# Mutating a nanobody against a TorD family chaperone

The target was a cytoplasmic chaperone of the TorD family, from Actinomycetaceae.

Target sequence: MLDFQDIDAFAAAFTVLGRLHVQPADQQTRAQVCSMLDEWPLSPSVSEHTATGLELLRESALAEESDSDVVTDYDTLYGISAGAKVPPFESVHRGEDRLVFDKQTLEVRSAYAELGLQAPRYNAEPDDHVGLELDFLGRCLDARLNGNAQAFDAAVTFTRDHVEQWAPAMLEAAFEQATTSWLKGVIALSRGAVDSWIGALNADA

Starting nanobody (numbered sequentially, like the target): QVQLQESGGGLVQPGGSLRLSCAASGSLSSIGVMGWYRQPPGKQREWVATILNLGRAIYADSVKGRFAISRDNAKNTVYLQMNDLKPEDTAVYYCNALQDLEDSWGQGTQVTVSS

In silico complex, binder last:
């Protein structure tokens, strides 16, 4: 049973993790995230991926990984070009042509618009980036906490129609391909958040 | 885009208190996780405290027990009550949200703790 404190924890995790997938984190951002790891809102006892993610982020801080290594890893993994090791867009993984701006992109865009939201680079970049989908879940859950019960239903529908259909598999592939402890950690922490969220929804069904 | 405005800084003696405010405006549908950060002279910006939508707060070890973060969601405002201030708390203080997909910081507010 999800209570409001559980919803608050998922909202915080999804919005932070969504940000970390949308662009490479500089040293200041990485240090800020790493300084909060003992207070991470989702429990490592619920998901081994969460435990792995927290450990890898601590390793990244101890190793003092450079901005250059993190940016190179990010660009290699998620690059905008056809050379990305694991493209971070739902339509690439599910679409008929496996190209961006496909059916899933339009469905995701419609879901955002129903909550009065729009991707930050509308029409310049695809709306179905994994980071944007995670951020949307977080925003839905925050809206639920602020009294919008329909936002919770939107989060559940979006999870069933989009996130669970591709994100766990994409994050598993990305974890294997990433090379820095930072990016592996963010990916594992994201997999833990997604798996824990889906598990909580299934337990309430 | 959320716009953030810090206020409440100033000069205080060691052991004194200040209360910082952070008013948020703009696209408010995205306001959830908020935090306070500080940049001491000649050092990098460091995390101070984070507050979740329902008011759960977490703190850096260096400020636990002395600082209290709070929020008033009706006013879209986050506060940092700083007690028992020490010279090492001297910094420019910023509020920010790690959830902000566009990395924006305000001008900050200066806190100086000096005898």
């Amino acid at each position: 049973m999800l209570d409001f404190q559980d919803i608050d924890a998922f909202a915080a995790a999804f919005t932070v993790l969504g940000r970390l997938h949308v662009q490479p984190a500089d040293q200041q951002t990485r240090a800020q995230v790493c300084s909060m790891l003992d207070e991470w809102p989702l429990s490592p006892s619920v998901s081994e991926h969460t435990a792995t993610g927290l450990e890898l982020l601590r390793e990244s801080a101890l190793a003092e990984e450079s901005d250059s290594d993190v940016v190179t890893d990010y660009d290699t993994l998620y690059g905008i070009s056809a050379g990305a090791k694991v493209p971070p867009f739902e339509s690439v993984h599910r679409g008929e042509d496996r190209l961006v701006f496909d059916k899933q992109t339009l469905e995701v865009r419609s879901a955002y618009a129903e909550l009065g939201l729009q991707a930050p680079r509308y029409n310049a970049e695809p709306d179905d980036h994994v980071g944007l989908e995670l951020d949307f879940l977080g925003r839905c859950l925050d809206a639920r906490l602020n009294g919008n019960a329909q936002a919770f239903d939107a989060a559940v529908t979006f999870t069933r129609d989009h996130v669970e259909q591709w994100a766990p598999a994409m994050l598993e592939a990305a974890f294997e391909q990433a090379t820095t402890s930072w990016l592996k950690g963010v990916i594992a922490l994201s997999r833990g958040a997604v798996d824990s969220w889906i598990g909580a929804l299934n337990a309430d069904a | 885009q959320v716009q953030l405005q810090e206020s409440g800084g100033g000069l205080v003696q060691p052991g004194g208190s200040l209360r910082l405010s952070c008013a948020a405006s703009g696209s408010l549908s995205s306001i959830g996780v908020m935090g306070w950060y500080r940049q001491p002279p000649g050092k990098q910006r460091e995390w101070v405290a984070t507050i979740l939508n329902l008011g759960r707060a977490i703190y850096a070890d260096s400020v636990k027990g002395r600082f209290a973060i709070s929020r008033d969601n009706a006013k879209n405002t986050v506060y940092l009550q700083m007690n028992d201030l020490k010279p090492e708390d001297t910094a420019v203080y910023y509020c920010n949200a790690l959830q902000d997909l566009e990395d924006s910081w305000g001008q900050g507010t200066q806190v100086t703790v000096s005898s």

All structures and binding effects here are computed estimates that only experiments could confirm.

## The CDR2 loop

Mutating the binder's threonine 50 to valine was expected to weaken binding severely. Thr50 had only grazed the target's Met36, yet the mutant had no reliable pose. Valine swaps a hydroxyl for a methyl, so that hydroxyl may have supported the loop, but the contacts did not explain the loss.

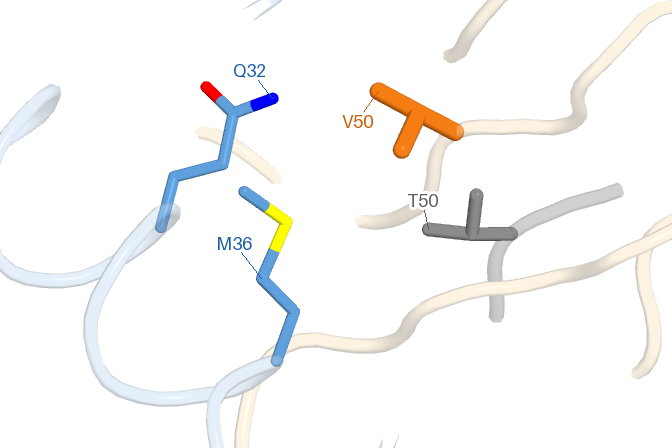
Threonine 50 to valine near Gln32 and Met36, with the old side chain gray, the new one orange and target residues blue. Throughout, dashed lines are the polar contacts of just the one model drawn; some don't hold up in repeat predictions, and the text doesn't count them.

For this binder, leucine 54 to valine was predicted to hinder binding badly. Leu54 had packed against the target's Phe4, Asp8 and Leu145, and its backbone had hydrogen-bonded to Asp8. The mutant could not be placed with confidence. Valine branches close to the backbone, which may have strained the loop at that bond.

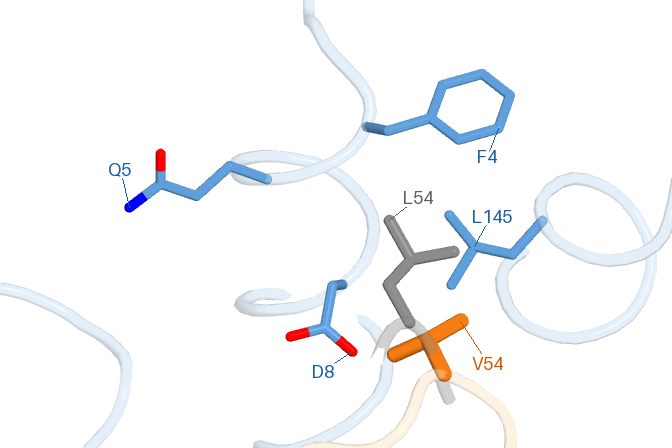
Leucine 54 to valine beside the target's Phe4, Asp8 and Leu145.

## CDR3, CDR1 and their neighbors

With leucine 98 changed to tyrosine in CDR3, the binder's hold was predicted to loosen. Leu98 had lightly brushed the target's Val16, Arg19 and Gln32. Tyrosine packed on Thr15 and Arg19 and hydrogen-bonded to Arg19. Despite those gains, the ring may have been too bulky here.

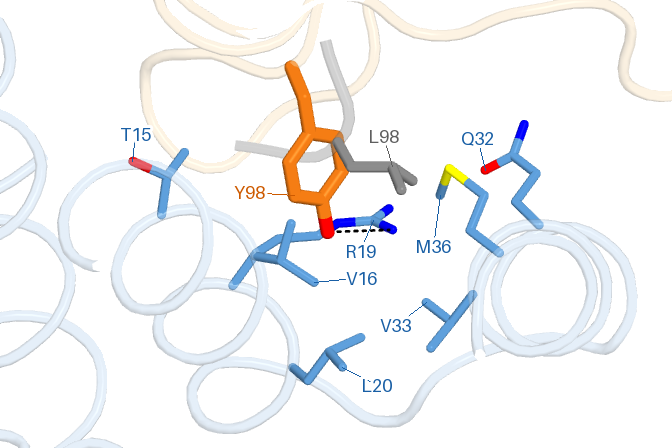
Leucine 98 to tyrosine among the target's Thr15, Val16, Arg19 and Gln32.

Checked in silico, isoleucine 31 to tyrosine in CDR1 looked like an upgrade, and it became the running best. Ile31 had skimmed the target's Asn146, while tyrosine made no steady contact. The benefit may have been indirect: the binder's Leu98 now packed on Thr15 and Arg19, and its Asp100 formed a salt bridge with Arg139.

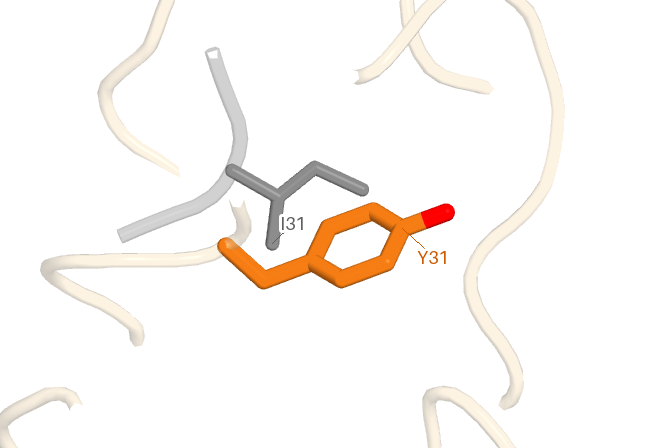
Isoleucine 31 to tyrosine, with no target residue close enough to be drawn.

Introduced together, serine 30 to threonine, asparagine 53 to tyrosine and asparagine 96 to proline were a major predicted setback. Ser30 and Asn53 had both hydrogen-bonded to the target's Asp142. Asn53 had also bonded to Asp8 through its backbone and packed on Leu145, while Asn96 had only brushed Gln32. No convincing pose remained. A bulky ring or a backbone-restricting proline could have been responsible, but neither was tested alone.

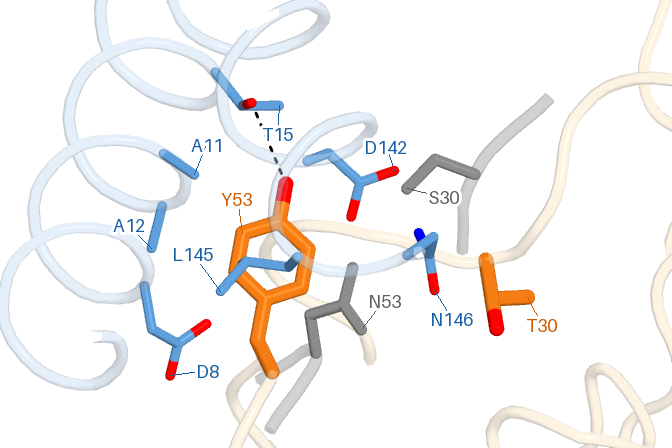
Asparagine 53 to tyrosine and serine 30 to threonine near the target's Asp8, Asp142 and Leu145.

Valine 33 to isoleucine in CDR1 was expected to improve binding, and it joined Tyr31 in the running best. Val33 had rested on the target's Ala12. Isoleucine kept that contact and also reached Thr15, its extra carbon probably filling space against the helix.

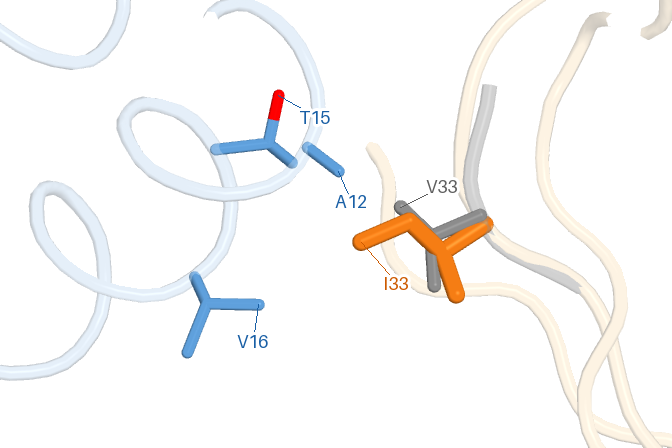
Valine 33 to isoleucine against the target's Ala12, Thr15 and Val16.

In this binder, serine 29 to phenylalanine was predicted to hurt binding greatly. Neither side chain touched the target steadily, but contacts changed elsewhere. The binder's Trp47 traded Met36 for Gln32, and its Gln99 gained contacts with Thr15 and Arg139. Meanwhile, Leu98 lost Thr15 and Asp100 lost its salt bridge to Arg139, which may have outweighed the gains.

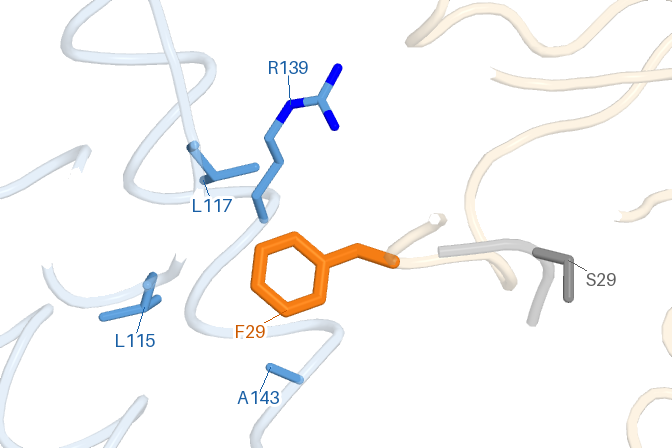
Serine 29 to phenylalanine near the target's Leu115, Leu117, Arg139 and Ala143, with the old binder laid onto the new pose.

## The CDR2 turn and CDR1 alongside it

With serine 30 changed to glutamate, asparagine 53 to serine and leucine 54 to glycine, the modelled hold tightened, and all three entered the running best. Glu30 only grazed the target's Asn146, as Ser30 had by then. Ser53 kept the hydrogen bond to Asp142 but gave up Asp8 and Leu145. Gly54 shed leucine's packing and kept its backbone bond to Asp8.

The backbones of the binder's Gly55 and Arg56 now bonded to Asp8 too, and Arg56 packed on Pro41. Flexible glycine may have let the turn curl around the carboxylate in a way valine could not, though no single mutation could be credited.

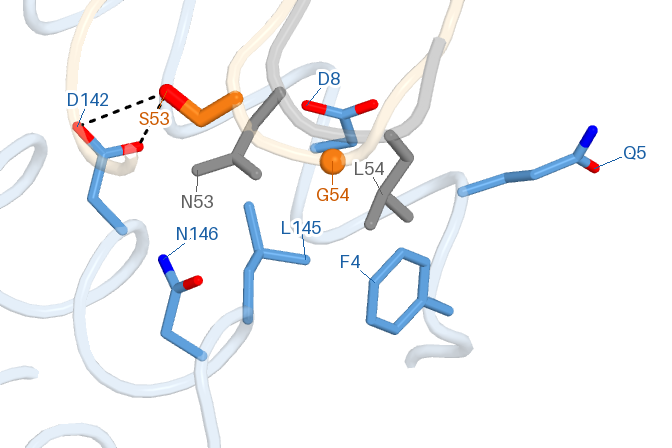
Leucine 54 to glycine and asparagine 53 to serine near the target's Phe4, Asp8, Asp142 and Leu145.

In the computed comparison, isoleucine 33 to serine looked like a steep downgrade. Ile33 had covered the target's Ala12 and Thr15, and with serine there was no dependable pose. Together with the earlier step up from valine, this suggested that the spot needed nonpolar bulk.

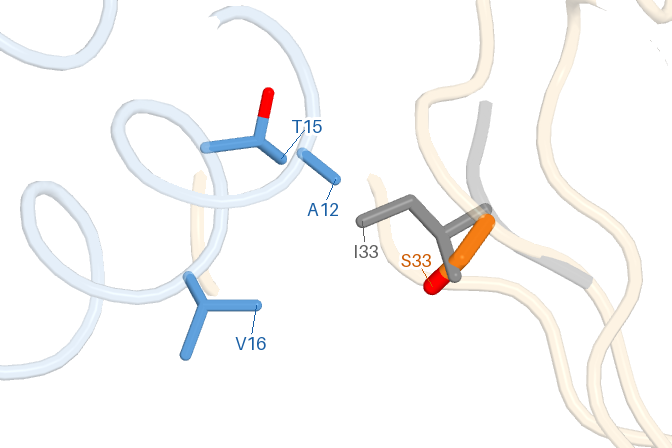
Isoleucine 33 to serine, laid onto the earlier pose beside the target's Ala12, Thr15 and Val16.

Introduced into the running best, the reversion of tyrosine 31 to isoleucine was about neutral for predicted binding. Tyr31 had come to pack on the target's Asn146, whereas isoleucine made no lasting contact. Tyrosine stayed, but its earlier advantage apparently depended on the surrounding sequence.

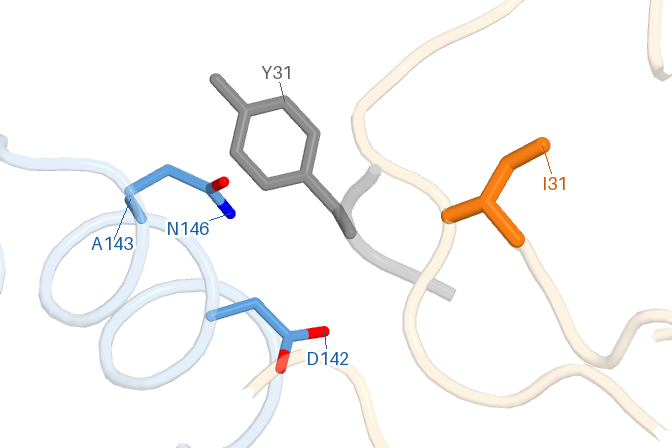
Tyrosine 31 to isoleucine near the target's Asp142, Ala143 and Asn146.

Combining tyrosine 31 to phenylalanine, isoleucine 33 to valine and serine 53 to histidine was expected to weaken binding sharply. The original residues had packed on the target's Asn146, covered Ala12 and Thr15, and hydrogen-bonded to Asp142, respectively. The mutant yielded no trustworthy pose. Valine had already fared worse than isoleucine, and histidine may have crowded Asp142, but their shares could not be separated.

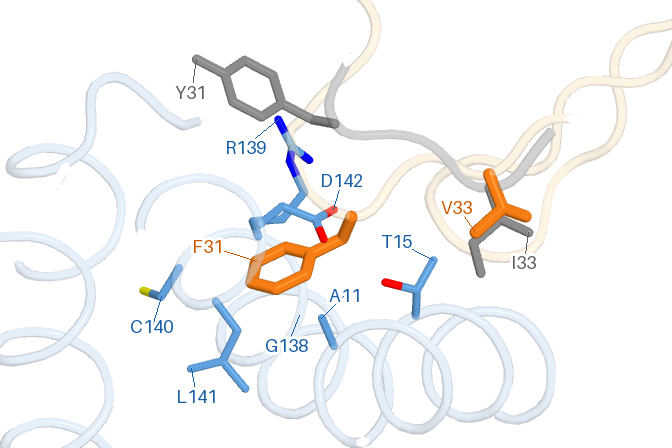
Isoleucine 33 to valine and tyrosine 31 to phenylalanine, laid onto the earlier pose near the target's Thr15, Arg139 and Asp142.

## The charged contacts

For this binder, serine 29 to phenylalanine, alanine 57 to threonine and aspartate 100 to phenylalanine together hindered predicted binding. Phe29 now reached the target's Ala143 and Asn146, while position 57 still made no steady contact. Phe100 exchanged the Arg139 salt bridge for a largely nonpolar patch including Tyr112, Leu117, Leu132 and Phe136.

The pose shifted. The binder's Arg45 and Trp47 gained backbone bonds to Gln28, but Ile33 left Ala12, Tyr37 left Gln32 and Trp47 left Ser35. The new packing seemed to come at the expense of the established fit.

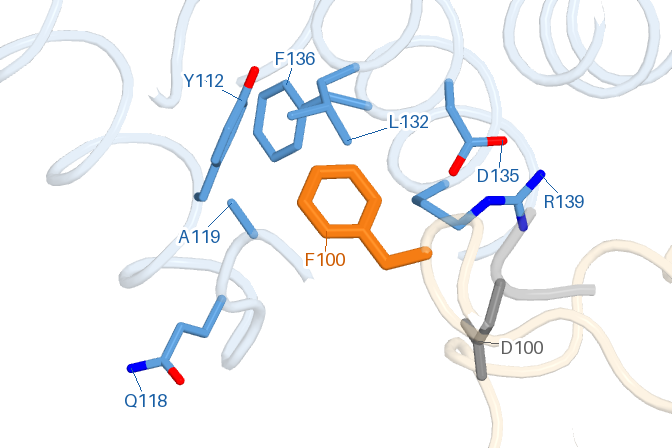
Aspartate 100 to phenylalanine among the target's Tyr112, Leu132, Phe136 and Arg139.

Once glutamate 30 became lysine, leucine 52 glutamine and arginine 56 aspartate, the predicted hold loosened drastically. Glu30 had been marginal, but Leu52 had packed on the target's Asp8 and Ala12, and Arg56 had bonded to Asp8 and leaned on Pro41. No reliable pose emerged. Lost nonpolar packing and a new negative charge near Asp8 were both plausible causes.

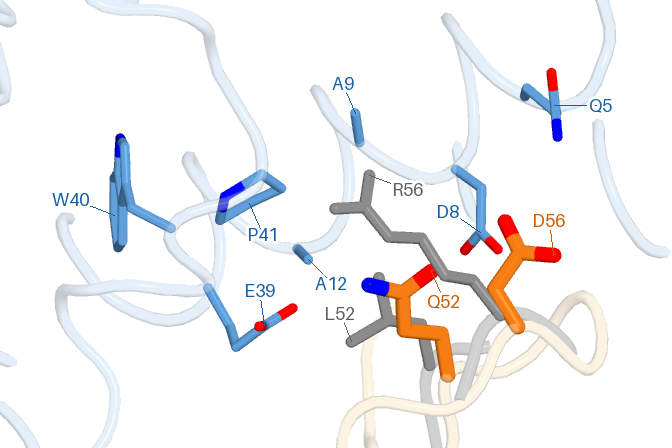
Arginine 56 to aspartate and leucine 52 to glutamine, laid onto the earlier pose near the target's Asp8, Ala12, Glu39 and Pro41.

Checked computationally, tyrosine 31 to valine, isoleucine 58 to glutamate and aspartate 103 to alanine looked like a large downgrade. Tyr31 had touched the target's Asn146, Ile58 had packed on Glu39, and Asp103 had formed a salt bridge with Arg19. The mutant could not be confidently positioned. Glu58 may have repelled Glu39, and alanine could not pair with Arg19, though neither effect was isolated.

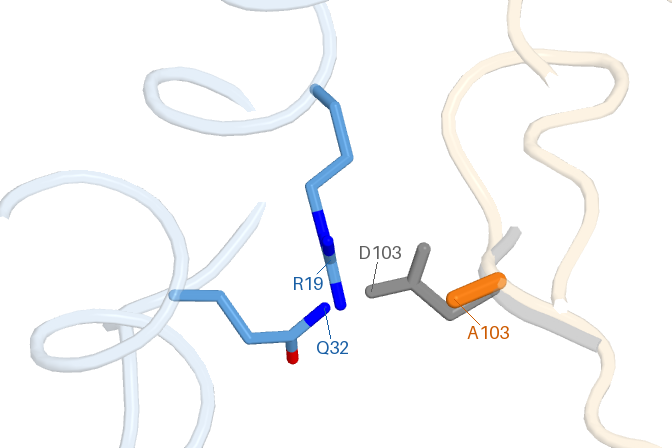
Aspartate 103 to alanine, laid onto the earlier pose beside the target's Arg19 and Gln32.

Introduced alone, aspartate 100 to phenylalanine was a serious setback for predicted binding. The ring again replaced the salt bridge with broad packing, including on the target's Tyr112, Leu132 and Phe136, and again the pose shifted. The binder's Arg45, Trp47 and Ile58 gained contacts, but Ile33 lost Ala12, Tyr37 lost Gln32 and Trp47 lost Met36. Reaching that patch apparently pulled the binder off its better footing.

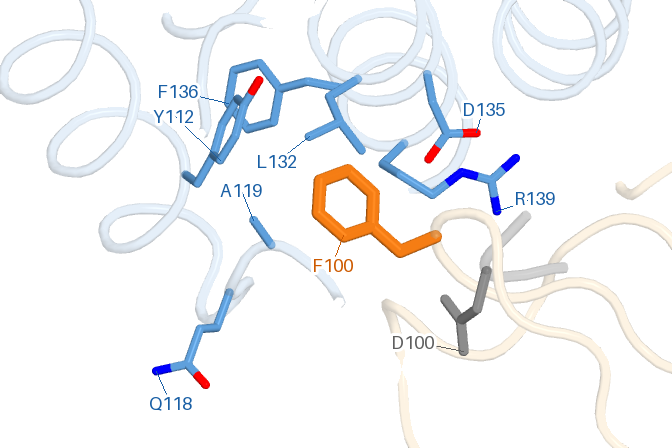
Aspartate 100 to phenylalanine, as a single mutation, near the target's Tyr112, Leu132, Phe136 and Arg139.

## What this target wants

The best design overall carried Glu30, Tyr31, Ile33, Ser53 and Gly54. It had a confidently modelled interface and was predicted to bind far better than the starting nanobody.

Final sequence: QVQLQESGGGLVQPGGSLRLSCAASGSLSEYGIMGWYRQPPGKQREWVATILSGGRAIYADSVKGRFAISRDNAKNTVYLQMNDLKPEDTAVYYCNALQDLEDSWGQGTQVTVSS

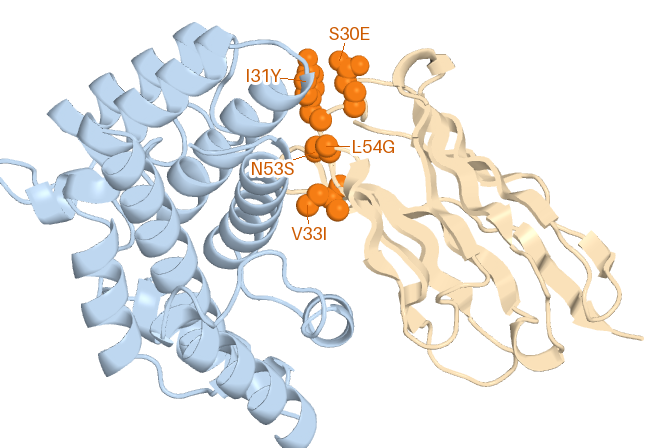
The whole final complex, with the target pale blue, the binder pale orange and the side chains that differ from the start as orange spheres.

The predictions favored nonpolar side chains against the target's first helix: the binder's Ile33 on Ala12 and Thr15, Leu52 on Asp8 and Ala12, and Leu98 on Thr15, Val16 and Arg19. In CDR2, they favored a small hydrogen-bonding residue at 53 facing Asp142 and, as part of the same change, glycine at 54, with the backbone of 54 to 56 gripping Asp8. Threonine was preferred at 50, while 31 accepted tyrosine or isoleucine.

In CDR3, the favored design paired Asp100 with the target's Arg139 and Asp103 with Arg19, while Leu101 packed on Arg19, Val22, Pro120 and Asp135. Its framework contributed too, with Tyr37 and Trp105 on Gln32, Trp47 on Ser35, Met36 and Glu39, and Lys64 bridging to Glu39.

The predictions argued against valine at 50 or 54, serine at 33, and aromatic rings at 29, 98 or 100. Less certainly, since these came only in combinations, they disfavored rings at 53 and acidic residues at 56 or 58. Extra contacts were no advantage when they displaced the existing packing and salt bridges.